# Mutating a helical minibinder against a DUF2384 protein

The surface covered by the binder was a mix of helices and loops, with hydrophobic side chains scattered among lysines and other charged residues. It belonged to a DUF2384 domain-containing protein from Gammaproteobacteria, and the sequence shown may be just one domain. All structures and outcomes below were predicted by a model, and none was checked by experiment.

Target: METLKFDFIKVVSGGLITNNSNALEEITVATTGLKASSIFLLSKSLGWEQKLIAKTIGTTTRTLERHVKERKRLGINLSQNALEVARLSSIGISYFGDVKRWNEWLNTAHTQFDGKAPKEFLHTIRGRELIKRIINGLEYGFTA

Starting binder: MSIREALEELEKKVEELINKEAKLYYEAERIAKKLGKGSKSSRYLQLIMFNIIMIEVELDNIEDIIEEILEEQ

This is the structural model for those sequences.
Amino acid sequence: METLKFDFIKVVSGGLITNNSNALEEITVATTGLKASSIFLLSKSLGWEQKLIAKTIGTTTRTLERHVKERKRLGINLSQNALEVARLSSIGISYFGDVKRWNEWLNTAHTQFDGKAPKEFLHTIRGRELIKRIINGLEYGFTA
Amino acid sequence: MSIREALEELEKKVEELINKEAKLYYEAERIAKKLGKGSKSSRYLQLIMFNIIMIEVELDNIEDIIEEILEEQ
Repeated sequence: METLKFDFIKVVSGGLITNNSNALEEITVATTGLKASSIFLLSKSLGWEQKLIAKTIGTTTRTLERHVKERKRLGINLSQNALEVARLSSIGISYFGDVKRWNEWLNTAHTQFDGKAPKEFLHTIRGRELIKRIINGLEYGFTA
Repeated sequence: MSIREALEELEKKVEELINKEAKLYYEAERIAKKLGKGSKSSRYLQLIMFNIIMIEVELDNIEDIIEEILEEQ
């Protein structure tokens, strides 16, 4: 049991969907909106600081805290970004083996990221696509 | 005792469970830090910690349902 799958989609969706849920189920959840409290639970499960998760999905810690206090759901854009980050993290942990190794890779400067750490690119769609492509290349031996 | 008061008491007990599972999370984290990085035991402890988070997700869901009922009162 070296690699049990960590289902961060299940965390961030409050258990409504999983990594195995179909696209229509995911769209429905994103349209309804994720709970802001689920964003903080995702952050905790990843071992990330709240500032990192907030920046990654395109908001601030203060905005998320306000949504928690008011029990308001996130809009579709923030919800979709959070689901994408959860899926990317599931991929990352699947390759690297555990949360600590995933985080170490995210925090380490790489030439493939112009000498910067991959975490600096988490907040953009193209950055997340680049991270995913590079992990896929590592897994299958492809060069960037 | 009113239904509202009973629901508020139930919610208080859910919050107490949330506090207890949070302490359980930190205990598992401390044990994981003492084990070598990448060891099999350390990975199992990370899975334990993940499952503790899933318990908190369910308790948060329960709390949301209680709050929905209270808003109807």

The 73-residue minibinder made most of its contacts through helix 2, with others from helix 1 and the connecting loop. Each mutant was built from and compared with the parent, meaning the best design up to that point. All mutations were in the binder.

## The surface around target L41 and K44

The first mutant combined E56N and E67K in helix 2. Binder E56 had lain against target L41 and formed a salt bridge with K44, while binder E67 had touched target R71. Computed binding was essentially unchanged, and the parent stayed. N56 kept only the L41 contact, and K67 brought a like charge near R71. The original salt bridge therefore seemed dispensable, although a new hydrogen bond from binder Q46 to the target K100 backbone may have compensated.

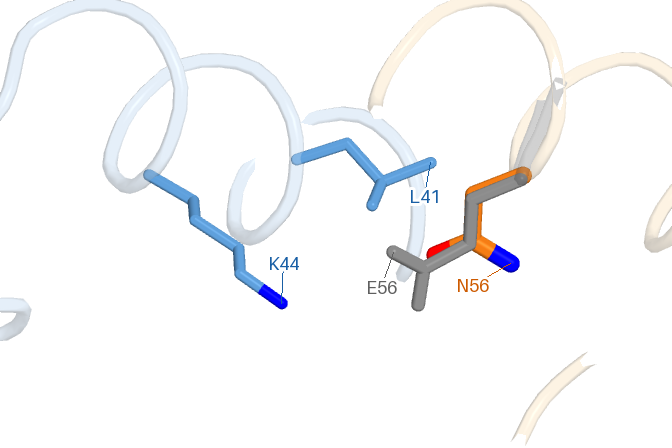
E56N beside target L41 and K44, with the old side chain gray, the new one orange and target residues blue. The close-ups each come from a single predicted structure, whose polar contacts are dashed; the text counts only contacts that most of the models share.

In helix 1, Y25M replaced a tyrosine that rested on target K44 and hydrogen-bonded to its backbone. The predicted effect was neutral, so the tyrosine remained. Methionine only grazed K44, suggesting that the hydrogen bond contributed little.

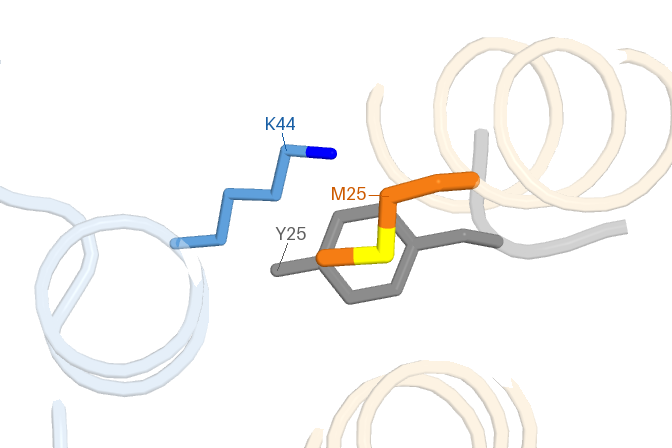
Y25M beside target K44.

Next came I53V with E56L. The isoleucine had contacted target K44 and S45, and the glutamate L41 and K44. By the model, this mutant was far more likely to bind, and it became the parent. V53 now also reached target V11 and L41, L56 lay against L41 and K44, and binder V57 gained contact with L41. A more continuous nonpolar surface probably suited the target's leucine and the hydrocarbon stem of its lysine, though neither mutation could be credited alone.

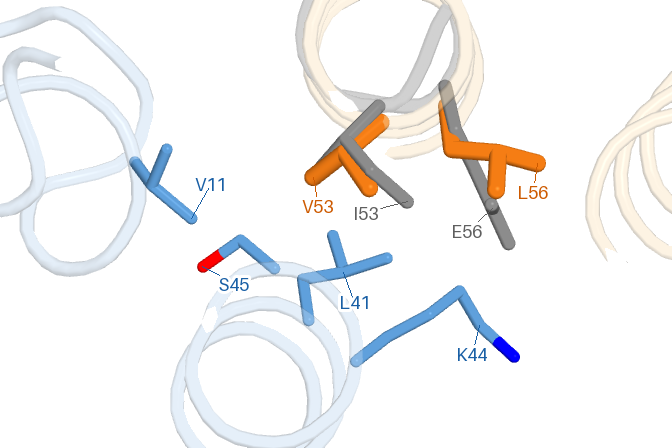
I53V and E56L among target V11, L41, K44 and S45.

## The flanks of helix 2

Q46F was paired with D64S. Binder Q46 had touched target L4 and hydrogen-bonded to D98 and the V99 backbone, and binder D64 had formed a salt bridge with target K35. Computed binding went down sharply, and both mutations were dropped. F46 lay against target K100 without the old hydrogen bonds, while S64 offered K35 only a neutral hydrogen bond. Either loss could have been responsible, and a new salt bridge from binder E67 to target R71 did not make up the difference.

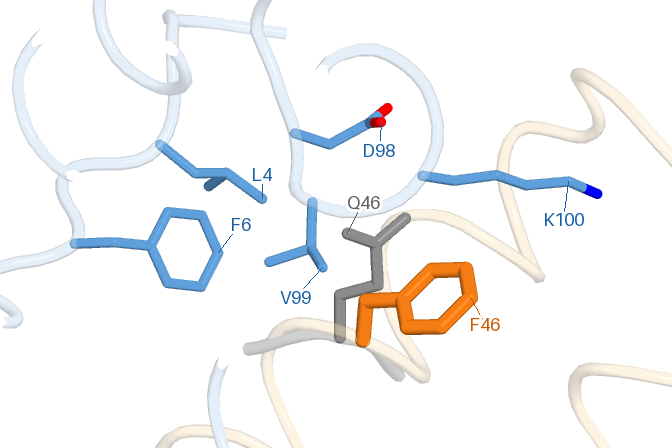
Q46F with target L4, F6, D98, V99 and K100.

D64M and E67D altered the same salt bridge to target K35 and the contact with target R71. The mutant was inferior by the score and was set aside. M64 merely rested against K35, while D67 and binder E11 both formed salt bridges with R71. Together with the previous mutant, this suggested that an acid facing K35 was worth more than added pairing with R71, although position 64 was never changed alone.

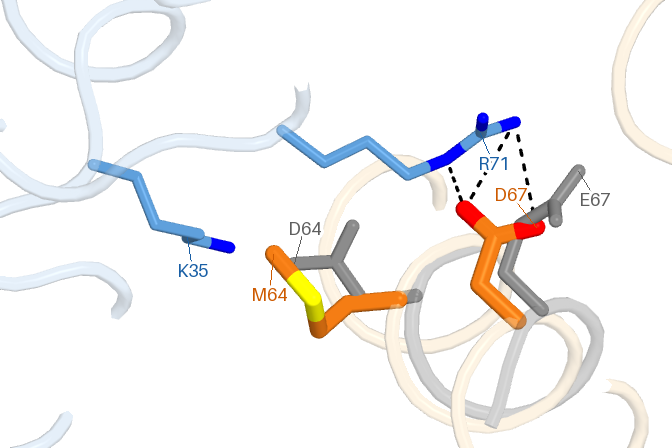
D64M and E67D with target K35 and R71.

## Target K44 and the patch from F6 to V11

A22D changed a helix 1 alanine that had no persistent contact with the target. The predicted effect was positive, and the mutant became the parent. D22 formed a salt bridge with target K44, and binder R43 gained a hydrogen bond to the target E2 backbone. The lysine probably now had a partner for its charged tip as well as nonpolar cover for its stem.

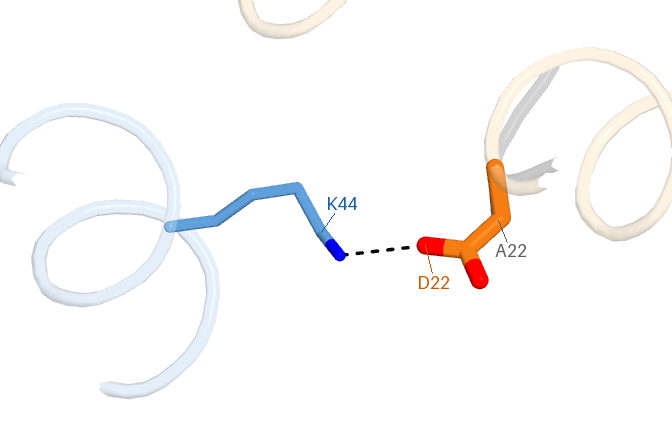
A22D beside target K44.

L56V shortened the leucine that lay across target L41 and K44. The model judged this mutant much less likely to bind, and leucine was retained. Valine kept L41 but no longer reached K44, and binder V53 lost target V11. Contacts from binder R43 to target E2 and binder Q46 to target L4 also disappeared. Hydrophobicity alone was evidently insufficient: leucine's reach probably mattered, as perhaps did its greater preference for helices.

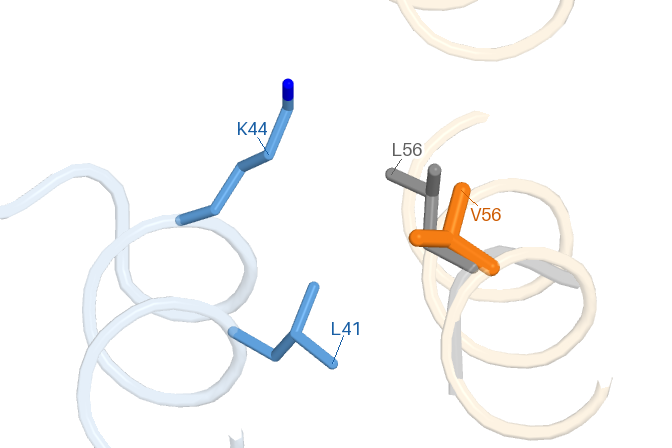
L56V with target L41 and K44.

V53S and M54V were introduced together. Binder V53 had contacted target V11, K44 and S45, and binder M54 had covered target K10 and V11. The predicted effect was strongly negative, so the parent stood. The model could not place the mutant reliably on the target, leaving no new contacts to interpret. A polar serine and a shortened neighbor may have eroded the hydrophobic center, but their effects could not be separated.

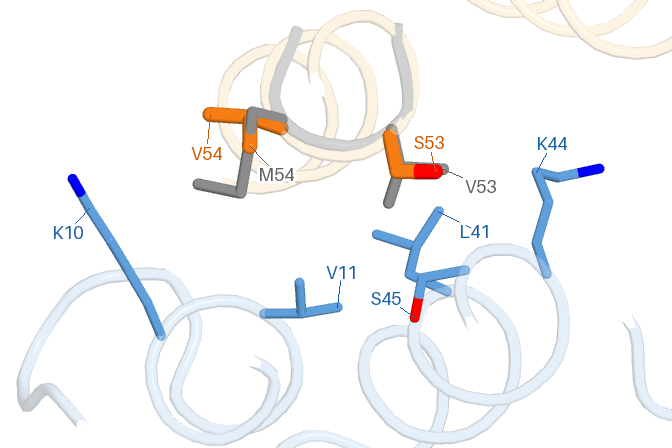
V53S and M54V, laid onto the earlier design's pose, with target K10, V11, L41, K44 and S45.

F50Y added a hydroxyl to the ring that sat among target F6, D7, F8, V11 and S45. By the score, mutant and parent were about equal, and phenylalanine stayed. Tyrosine kept F6 and V11 and hydrogen-bonded to the D7 backbone, but lost F8 and S45. The new bond may have roughly offset the reduced packing.

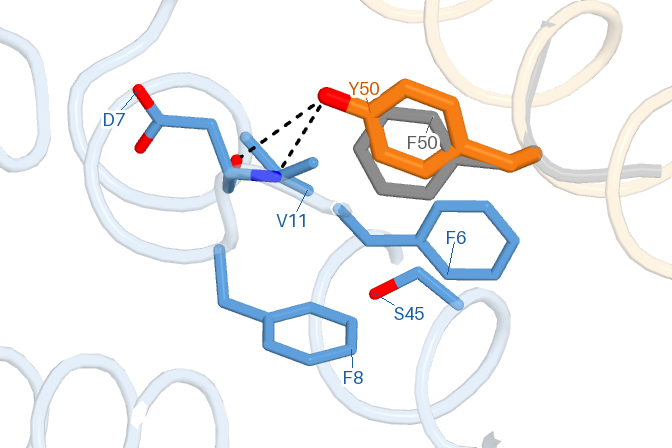
F50Y among target F6, D7, F8, V11 and S45.

The next mutant carried Y25F and L47T. Binder Y25 had leaned on target K44 and bonded to its backbone, whereas binder L47 had only brushed target F6. Computed binding went up, and both mutations were carried forward. F25 still lay against K44, without the hydrogen bond, and T47 made only glancing contact with target L4 and F6. These contacts did not explain the gain or reveal which mutation supplied it.

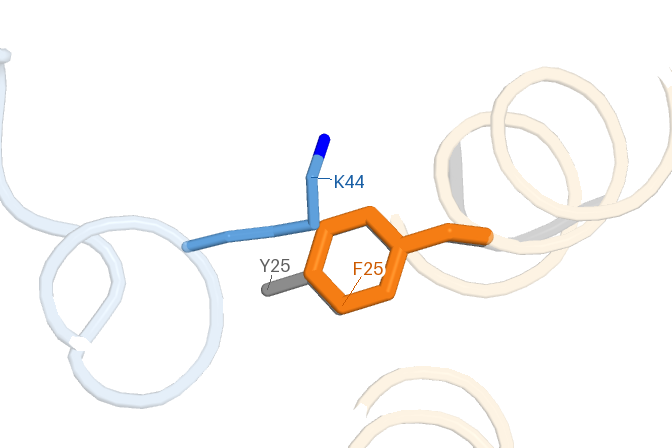
Y25F beside target K44.

F25V and F50H then replaced both the ring against target K44 and the ring in the patch around target F6. The mutant was far inferior by the score and was discarded. V25 still touched K44, although binder Y26 lost a hydrogen bond to that lysine. H50 kept F6 and hydrogen-bonded to S45 and the D7 backbone, but left F8 and V11. A smaller, more polar ring may have suited this patch poorly, though F25V could have contributed.

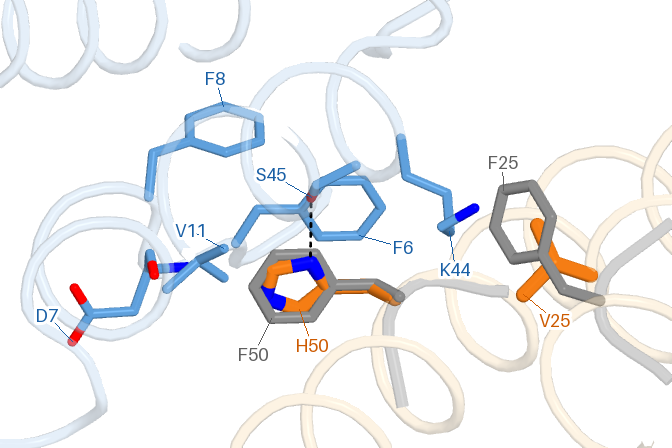
F25V and F50H with target F6, D7, F8, V11, K44 and S45.

F50H was also combined with L56E, changing the ring in that same patch and the leucine over target L41 and K44. Again the predicted effect was strongly negative, and the parent was kept. H50 made the same hydrogen bonds and lost V11. E56 regained its salt bridge with K44 but did not contact L41, and binder R43 and Q46 lost target L4. Polar bonds seemed a poor exchange for hydrophobic packing here, although histidine was never tested alone.

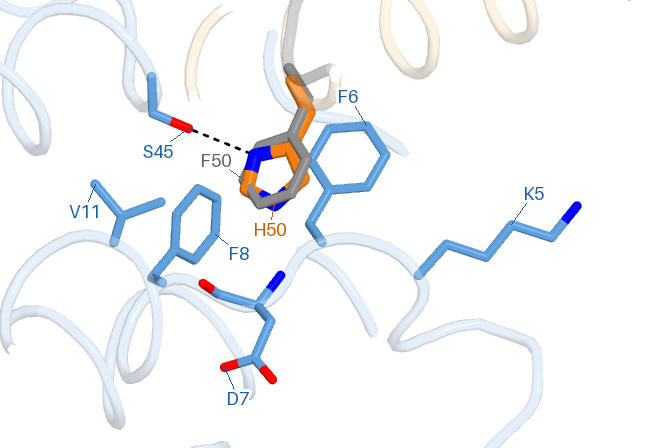
F50H with target F6, D7, F8, V11 and S45.

## The edge from target D98 to R101

R43K changed a helix 2 arginine that bonded to the target E2 backbone, touched L4 and formed a salt bridge with D98, close to the like charge of R101. Computed binding hardly moved, and arginine remained. Lysine kept the E2 and L4 contacts and touched D98 without a salt bridge. It also avoided the close approach to R101, so a lost attraction and a lost repulsion may have canceled.

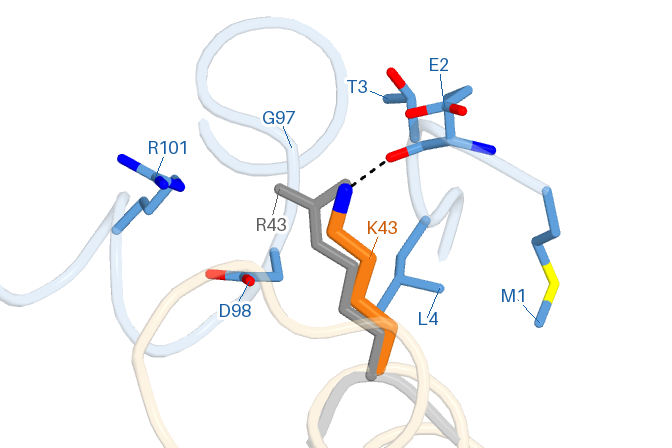
R43K with target E2, L4, D98 and R101.

A32D replaced a helix 1 alanine that just reached target K100. This mutant was superior by the score and became the parent. D32 lay against K100, forming a salt bridge and a backbone hydrogen bond, and binder L35 and S42 also gained hydrogen bonds to it. The gain probably came from this polar network forming around the lysine.

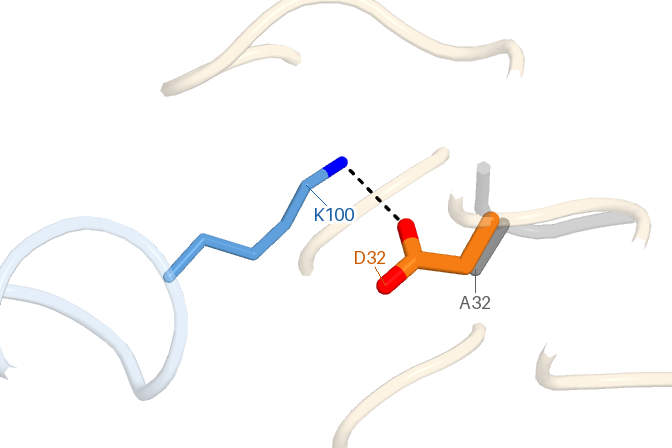
A32D beside target K100.

D32N removed the charge from that aspartate facing target K100. The model found the mutant about as likely to bind, and aspartate was kept. N32 preserved the backbone hydrogen bond, while the salt bridge and the bond from binder S42 disappeared. The advantage over alanine thus seemed to depend more on hydrogen bonding to K100 than on charge.

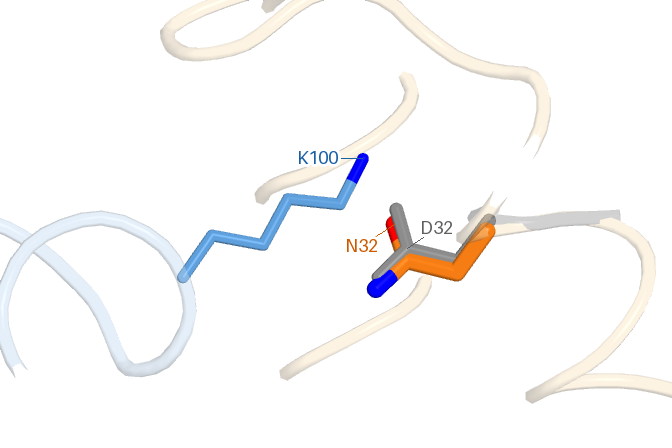
D32N beside target K100.

In the binder's loop, G38K added a positive side chain where glycine had skimmed target M1, D98 and R101. The predicted effect was negligible, and the parent was unchanged. K38 only brushed M1 and R101. Binder K37 gained a backbone hydrogen bond to R101, while binder D32 lost its packing against target K100, perhaps an even trade.

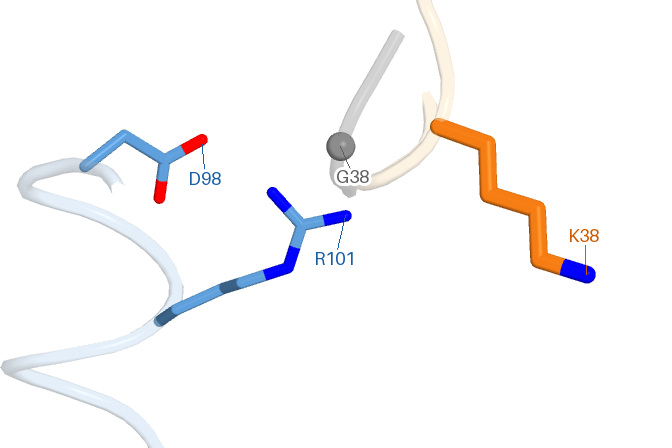
G38K near target D98 and R101.

G38D put the opposite charge in place of the same lightly contacting glycine. Computed binding stayed about level, so glycine remained. D38 formed a salt bridge with target R101, and binder Q46 gained a hydrogen bond to target D98, while binder K37 and D32 changed contacts as in the previous mutant. Since neither charge made a clear difference, the position was probably peripheral.

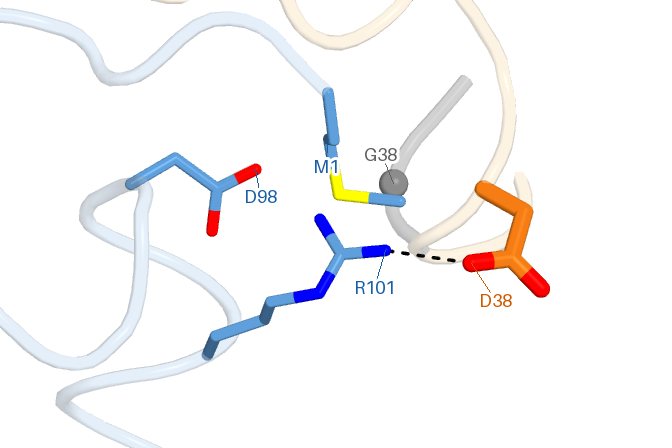
G38D near target M1, D98 and R101.

## The interface as a whole

The best design carried A22D, Y25F, A32D, L47T, I53V and E56L. Its interface was modelled with confidence, and it was predicted to be far more likely to bind than the starting design.

Final binder: MSIREALEELEKKVEELINKEDKLFYEAERIDKKLGKGSKSSRYLQTIMFNIVMILVELDNIEDIIEEILEEQ

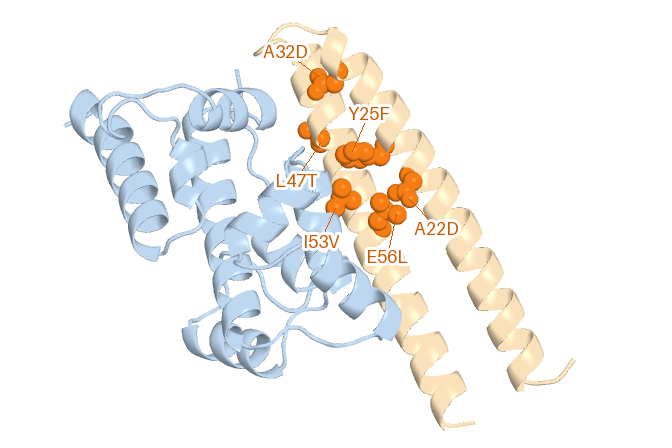
The final complex, with the target pale blue, the binder pale orange and side chains that differ from the start shown as orange spheres.

The predictions favored a hydrophobic center on binder helix 2, with F50, V53, M54, L56 and V57 covering target F6, F8, V11, L41 and the stem of K44. Position 50 accepted phenylalanine or tyrosine, and position 56 clearly preferred leucine to valine. Binder F25 added nonpolar cover for K44.

Around this center, the model favored polar partners for the target's lysines: aspartate at binder position 22 for K44, aspartate or asparagine at 32 for K100 and, less certainly, aspartate at 64 for K35. Paired mutations also argued for keeping binder Q46, which bonded to the target V99 backbone. Position 43 accepted arginine or lysine, and position 38 tolerated either charge.

The changes to avoid, by these predictions, were those that shortened the central side chains or made them polar. Valine at 56 was the clearest case, while histidine at 50, glutamate at 56, serine at 53 and valine at 54 were implicated only in combinations. Added salt bridges to target R71 or R101 brought no evident predicted gain.